# Reading a minibinder interface against a LysR-type protein

The target is an HTH lysR-type domain-containing protein from Actinomycetes, or possibly one domain of it: MTLNFAQLRAFLAVVDEGGFGAAADALGITQSAVSHAVASLERSLGHAVLSRRGRSTPTSFGQELLVHARAAVTASAAITDLAERRPRRAARSGSPRRPSARDCCRTC

The starting design is a 91-residue minibinder: MSEEERRERELLEEYRRRAKEFLMNDPKDREFFKKNARKVLDPSTSEGERKRTIESLRYWIPIILDIDDELSDEVVVELARKVLEDLEAAE

Predicted complex (target, then binder):
Amino acid sequence: MTLNFAQLRAFLAVVDEGGFGAAADALGITQSAVSHAVASLERSLGHAVLSRRGRSTPTSFGQELLVHARAAVTASAAITDLAERRPRRAARSGSPRRPSARDCCRTC
Amino acid sequence: MSEEERRERELLEEYRRRAKEFLMNDPKDREFFKKNARKVLDPSTSEGERKRTIESLRYWIPIILDIDDELSDEVVVELARKVLEDLEAAE
């Protein structure tokens, strides 16, 4: 069994946005790609996650999956955010302006 | 050419072939891809729009290919160029 975060995000978006079209808009891809991602997720898990129709409603397995899928996606994002927060550039904020005295306070 | 470079080229060609196959059978995804690939390849595209477009393709490609591979910007752009060529040659 192999899981893919993109597939989990597609499933979450369908549930959260209330449909495949709205999920596609939120994710910036096509509705057919969202449908494909969900189908691939279901194949990998061996269980349907959305009811037959209509279609943004989770199955009982999908309901249980929601908790874990949200945790996984959140954890993945937190790891990425941790890596990006490390300031490795000297000019991090870009423009600490100075005040008038230079050094400002000092003269500015 | 190193063995690592050979593997990367072979993988890129596999992704190229599979993406073309998918797109030949899905007109809406084909239009989505052509629009975004052209935008990425157009020198006049703003930096912000180019970055957003690359991110959309970086998310979309693994979905349609059912792969768990994190693609670099360079690979996304190269796939965009090659697959667009393939689609236009088939028209």

The site on the target combines small helical residues (A6, A33, A37), an exposed loop (L27 to T30) and polar side chains such as N4, Q7, S32 and H36. The binder meets it with helix 2, helix 3 and the loop that follows.

All structures here are predictions, and all outcomes are computed from them rather than measured. Each step mutates the running best binder, initially the starting design.

## Step 1: F32Q+D66S

Problem: Binder F32, in helix 2, rests against target I29 and T30. Binder loop residue D66 hydrogen-bonds to target Q7 and forms a salt bridge with target R43. What follows from F32Q+D66S?

Solution: The variant scores far below the start and is dropped. It has no reliable placement on the target. Losing either the ring or the charge could be responsible.

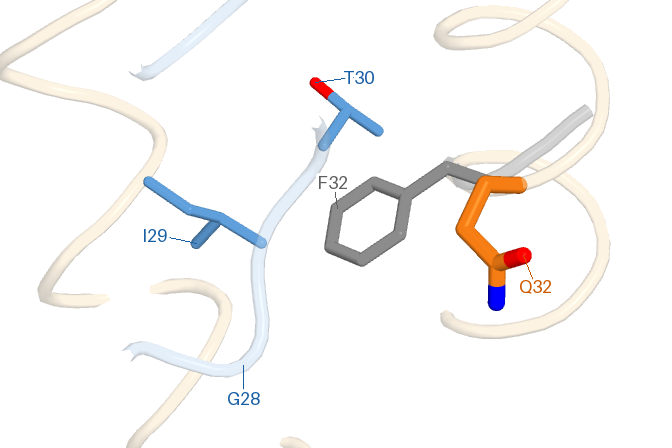
F32Q overlaid on the earlier pose, with the old side chain gray, the new one orange and target G28, I29 and T30 blue. These views use one predicted model apiece and draw its polar contacts as dashes; some don't hold up in repeat predictions, and the text doesn't count them.

## Step 2: D29T+W60V

Problem: Binder D29, in helix 2, hydrogen-bonds to target T30 and S32, while W60, in helix 3, leans on target I29. How does D29T+W60V fare?

Solution: It ranks far worse, so the start stays. The prediction settles on no clear binding arrangement. Threonine may miss the target hydroxyls and valine covers less surface, but their effects cannot be separated.

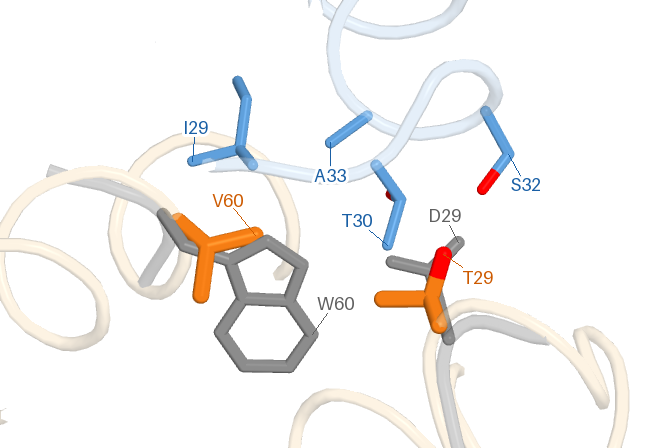
D29T+W60V overlaid on the earlier pose, beside target I29, T30, S32 and A33.

## Step 3: R9E+P62Q

Problem: Neither binder R9, in helix 1, nor P62, in helix 3, touches the target consistently. Does R9E+P62Q matter?

Solution: The pair comes out ahead in the prediction and becomes the running best. E9 makes no lasting contact, but the Q62 backbone hydrogen-bonds to target N4. As the binder shifts, its I64 meets target A33 and H36, its D66 bonds to target N4, and its W60 eases off target I29. Removing proline may regularize helix 3, though the charge reversal could also contribute.

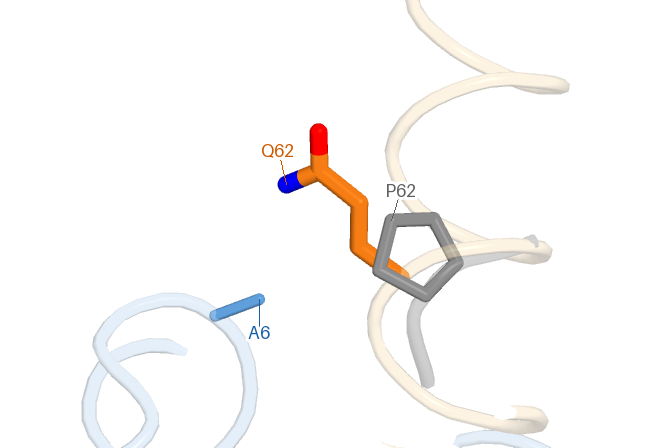
P62Q near target A6.

## Step 4: F32L+I67H

Problem: Binder F32 covers target I29 and T30, and the backbone of loop residue I67 hydrogen-bonds to target N4. What does F32L+I67H do?

Solution: It ranks worse and is set aside. L32 keeps only target I29, and H67 merely grazes target N4. The binder moves, gaining contact between its F22 and target H36 but losing the hydrogen bonds from its D29 to target T30 and S32 and from its S56 to the target G28 backbone. Leucine may brace the target loop less well, although H67 could share the blame.

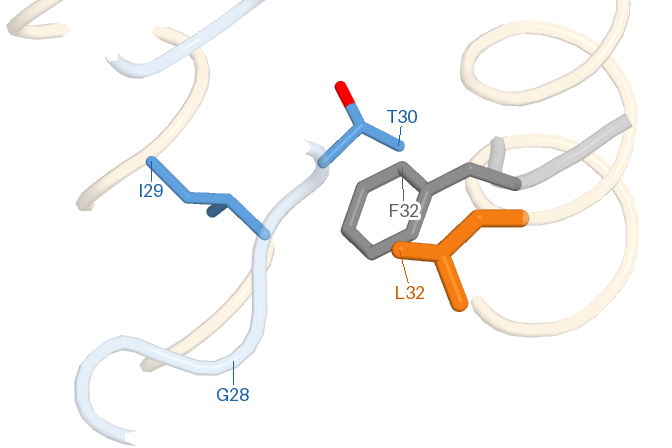
F32L beside target G28, I29 and T30.

## Step 5: F22H+I67A

Problem: Binder F22, in helix 1, only brushes target H36, while I67 bonds through its backbone to target N4. Where does F22H+I67A land?

Solution: It scores about level with the running best, which stays. H22 settles against target H36, and A67 scarcely reaches target N4. In the shifted complex, binder D26 replaces D29 as the partner of target S32, and binder I63 gains target Q7 and A33. Gains and losses plausibly cancel.

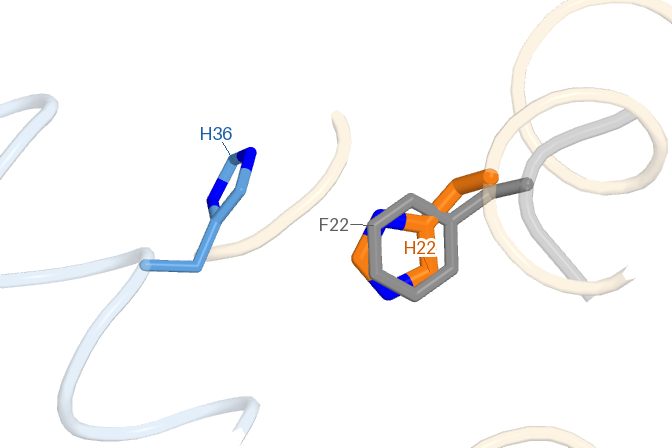
F22H beside target H36.

## Step 6: F22W

Problem: F22W enlarges the binder ring that skims target H36. What changes?

Solution: The ranking hardly moves, and F22 is retained. W22 does lie against target H36, which suggests that extra contact at this edge is worth little by itself.

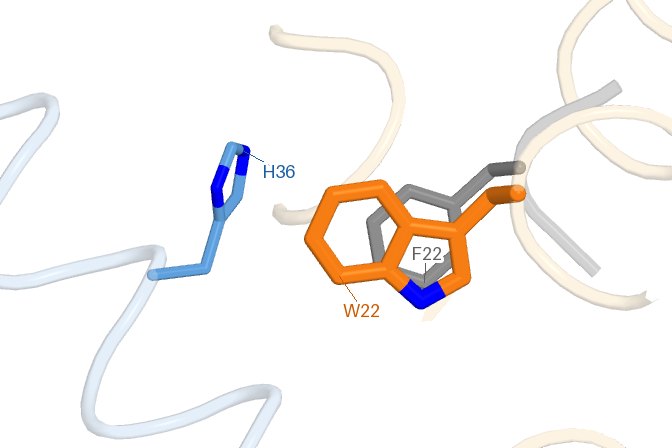
F22W next to target H36.

## Step 7: D26G+I64T

Problem: Binder loop residue D26 lightly touches target S32, and I64, in helix 3, sits against target A33 and H36. How does D26G+I64T compare?

Solution: It roughly ties and is not kept. G26 has no regular partner, while T64 holds target A33 and bonds through its backbone to target H36. The binder repositions, adding packing through F22, W60 and I63 but losing the bonds from Q62 and D66 to target N4. The exchange appears even.

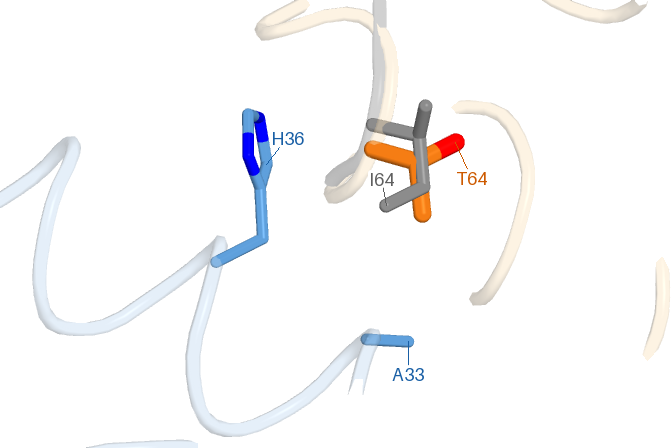
I64T with target A33 and H36.

## Step 8: F32V

Problem: F32V puts a small, branched side chain where the binder's ring meets target I29 and T30. What is the effect?

Solution: The variant is predicted to bind far more weakly and is discarded. No dependable complex emerges. This single mutation isolates F32, and the likely explanation is that valine, though hydrophobic, is too short to cover the target loop.

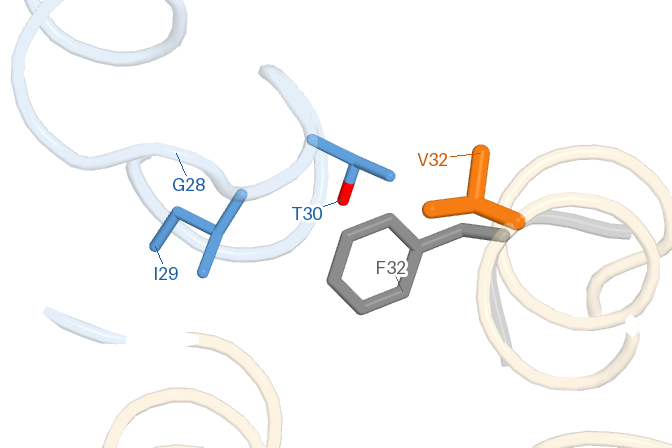
F32V overlaid on the earlier pose, near target G28, I29 and T30.

## Step 9: F22E

Problem: Binder F22 has only glancing contact with target H36. What happens when F22E places a negative charge there?

Solution: The design scores below the running best, so F22 stays. E22 finds no stable partner, although binder D26 gains a hydrogen bond to target S32. Since histidine and tryptophan are tolerated, a ring may help support this edge of the binder.

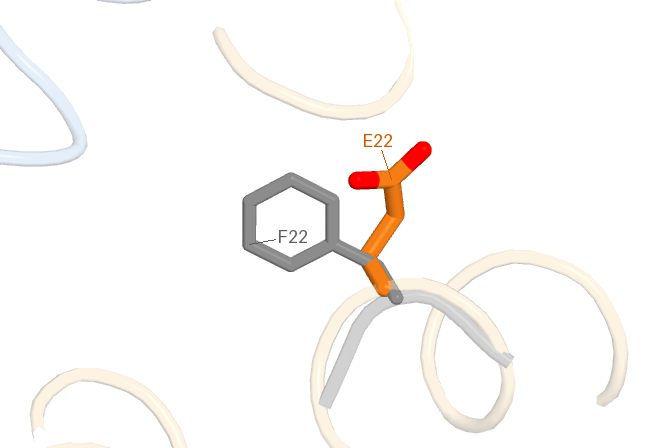
F22E, with the old binder overlaid on the new pose.

## Step 10: F22L

Problem: F22L swaps the same ring, at the fringe of target H36, for an aliphatic side chain. How does it rank?

Solution: It ranks far worse and is rejected. L22 makes no persistent contact, the binder shifts, and its Y59 loses a hydrogen bond to the target A10 backbone. A preference for rings fits every variant at this position, but the contacts do not clearly explain why leucine costs more than glutamate.

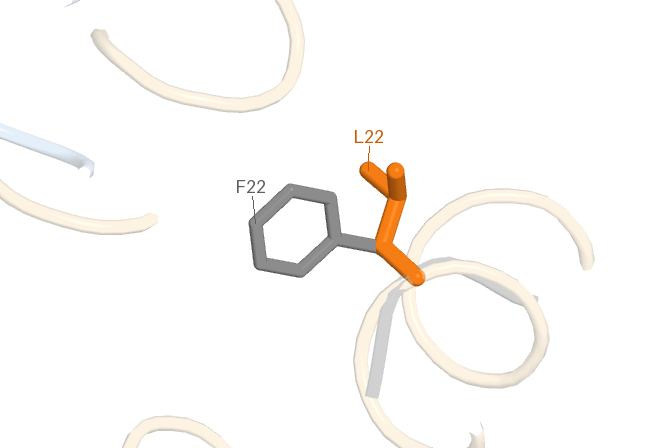
F22L, with the old binder superimposed on the new pose.

## Step 11: D29Y+F32R

Problem: Binder D29 bonds to target T30 and S32, and nearby F32 lies over target I29 and T30. What comes of D29Y+F32R?

Solution: It comes out far behind in the prediction and is dropped. Its placement is too uncertain to read contacts from. Tyrosine may crowd the target hydroxyls, and arginine may be a poor match for hydrophobic target I29.

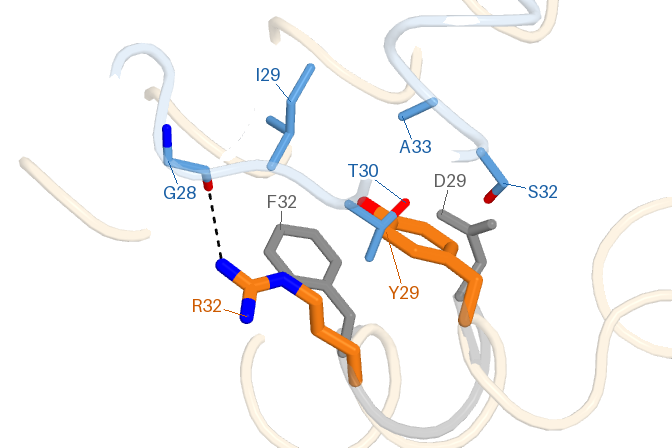
D29Y+F32R with target G28, I29, T30, S32 and A33.

## Step 12: W60V+I64F

Problem: Binder W60 now just skirts target I29 and A33, while I64 contacts target A33 and H36. What if W60V+I64F moves the aromatic bulk one turn along helix 3?

Solution: Predicted binding weakens, and the running best stands. V60 meets target I29, and F64 keeps target A33 and H36. Despite some new contacts, the shifted binder loses packing from D29 to target T30 and from I63 to target A6, plus the Q62 bond to target N4. The redistributed bulk may seat the helix less well.

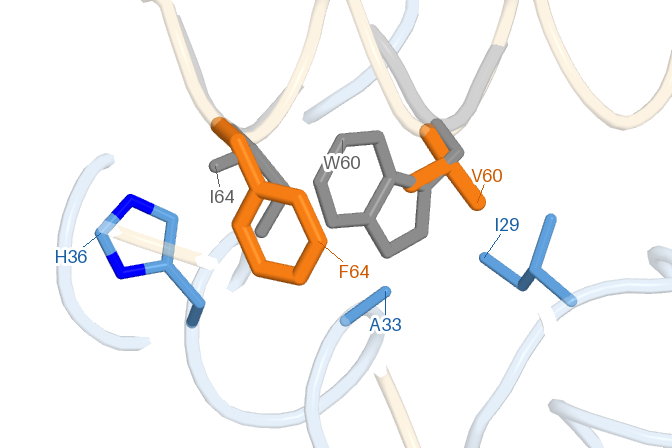
W60V+I64F near target I29, A33 and H36, with the old binder overlaid on the new pose.

## Step 13: D26N+D66H

Problem: Binder D26 grazes target S32, and D66 hydrogen-bonds to target N4 and Q7. How does D26N+D66H, which removes both loop charges, perform?

Solution: It scores below the running best and is not adopted. N26 has no consistent contact, while H66 rests on and bonds to target S40. The binder shifts, and its Q62 loses target N4. Weaker anchoring near the target's N-terminus is a plausible cause, though neither mutation is tested alone.

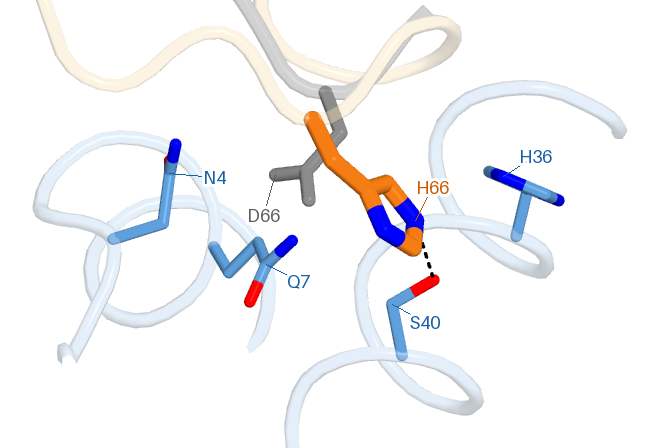
D66H among target N4, Q7, H36 and S40.

## Step 14: F32I+I67V

Problem: Binder F32 presses on target I29 and T30, and the I67 backbone bonds to target N4. Both positions stay hydrophobic in F32I+I67V, so what results?

Solution: The variant ranks far worse and is discarded, with no trustworthy binding geometry. Given F32V, loss of the ring is the likelier cause, although I67V may contribute.

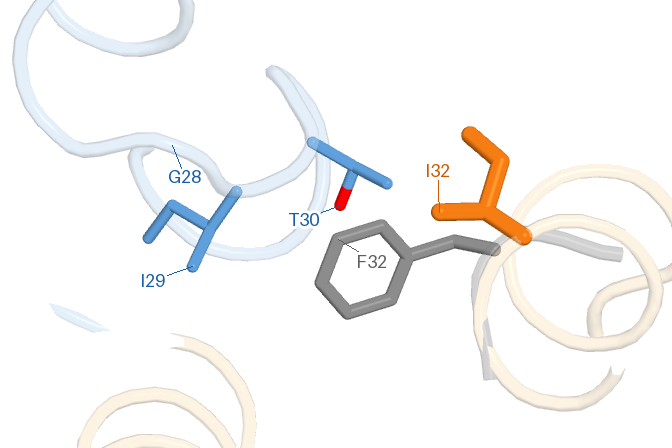
F32I overlaid on the earlier pose, beside target G28, I29 and T30.

## Step 15: I63L

Problem: Binder I63, in helix 3, nestles against target A6 and A37. What does moving its branch point with I63L do?

Solution: The design is predicted to bind more tightly and becomes the running best. L63 keeps both alanines and also reaches target Q7. As the binder adjusts, its I64 backbone bonds to target H36 and its Q62 releases target N4. Leucine's shape probably suits this alanine-lined surface, and its greater helix preference may help.

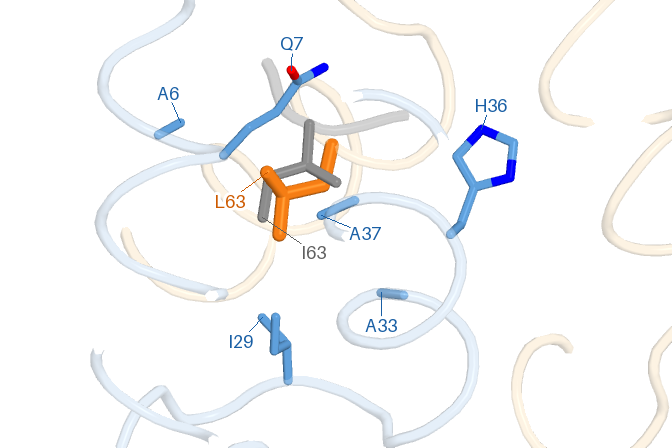
I63L among target A6, Q7, I29, A33, H36 and A37.

## Step 16: D29E

Problem: Binder D29 touches target T30 and hydrogen-bonds to it and to target S32. D29E keeps the charge and adds a methylene. How does it score?

Solution: It scores far below the running best, so D29 stays. E29 keeps the same contacts. Binder I64 loses its bond to target H36, while binder W60 and Q62 regain target I29 and N4, respectively. These changes do not explain so large a drop; perhaps the longer side chain bonds with more strain.

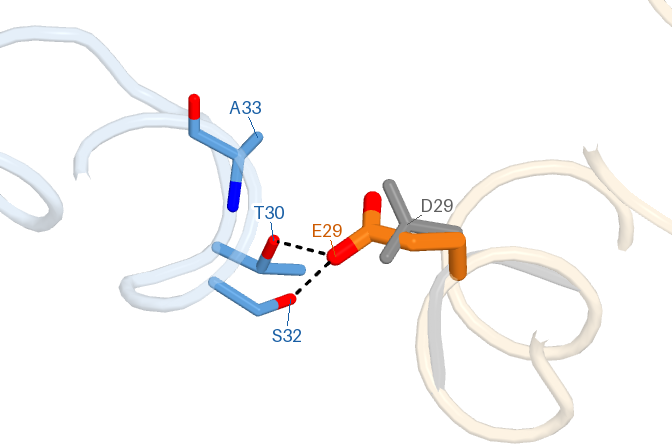
D29E near target T30, S32 and A33, with the old binder overlaid on the new pose.

## Step 17: D73E

Problem: Binder D73, in helix 4, has no regular contact with the target. What does the same lengthening do in D73E?

Solution: It comes out far ahead in the prediction and becomes the running best. E73 also lacks a target partner, yet binder F22 now rests on target S32 and H36, and binder W60 on target I29, while binder I64 loses its packing against target H36. The effect seems indirect, perhaps through helix stability, and the contacts leave its size unexplained.

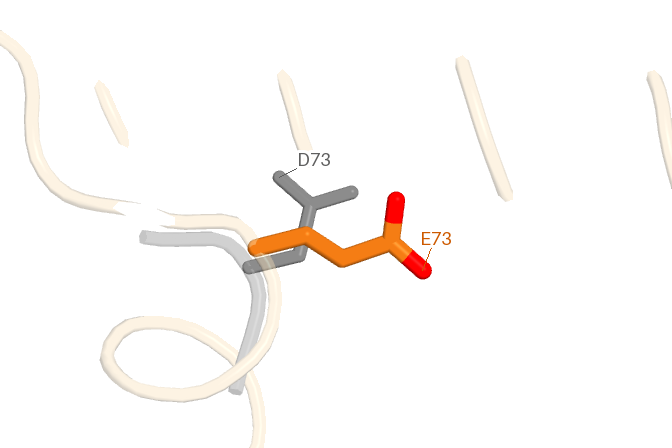
A close-up of D73E.

## Step 18: W60F

Problem: Binder W60 now spans target I29, T30 and A33 and hydrogen-bonds to T30. What follows from the smaller ring of W60F?

Solution: The two designs rank about equally, and W60 is kept. F60 covers the same residues without the hydrogen bond. The binder shifts, losing the contact from F22 to target S32 and the bond from S56 to target G28. Aromatic coverage seems to matter more here than tryptophan's hydrogen bond.

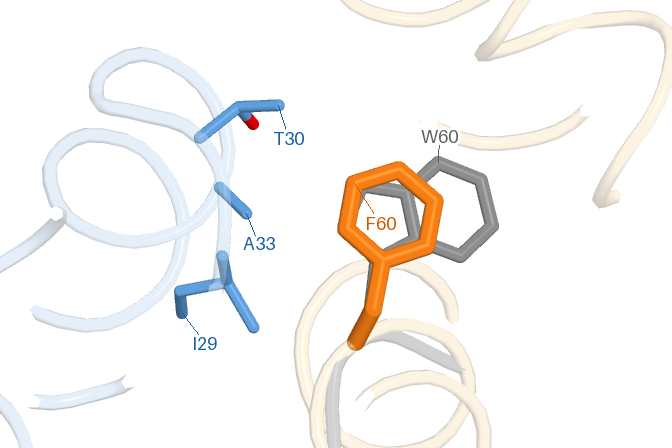
W60F near target I29, T30 and A33, with the old binder overlaid on the new pose.

## What this target wants

The best design carries R9E+P62Q+I63L+D73E, ranks far better than the start and has a confidently predicted interface: MSEEERREEELLEEYRRRAKEFLMNDPKDREFFKKNARKVLDPSTSEGERKRTIESLRYWIQLILDIDDELSEEVVVELARKVLEDLEAAE

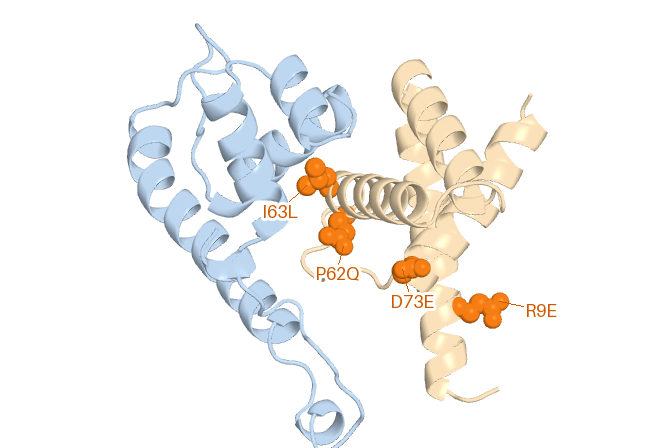
The final complex, with the target pale blue, the binder pale orange and side chains that differ from the start as orange spheres.

Around the target loop, the predictions favor a short carboxylate at binder D29 for target T30 and S32, and phenylalanine at binder position 32 over target I29 and T30. Binder S56 bonds to the target G28 backbone, while Y59 covers target A6, L27 and I29 and bonds to the backbone of target A6 and A10.

Further along helix 3, they favor tryptophan or phenylalanine at position 60 and leucine at 63, the latter against target A6 and A37. Binder I64 meets target A33 and H36, and position 22 does best with a ring near target H36. In the binder loop, D66 bonds to target H36 and S40, while D68 and the I67 backbone engage target N4.

The predictions argue against replacing binder F32, lengthening D29, or putting leucine or glutamate at position 22, and against the pairs W60V+I64F and D26N+D66H. They also favor E73 and the pair R9E+P62Q, so positions without steady target contacts deserve attention too.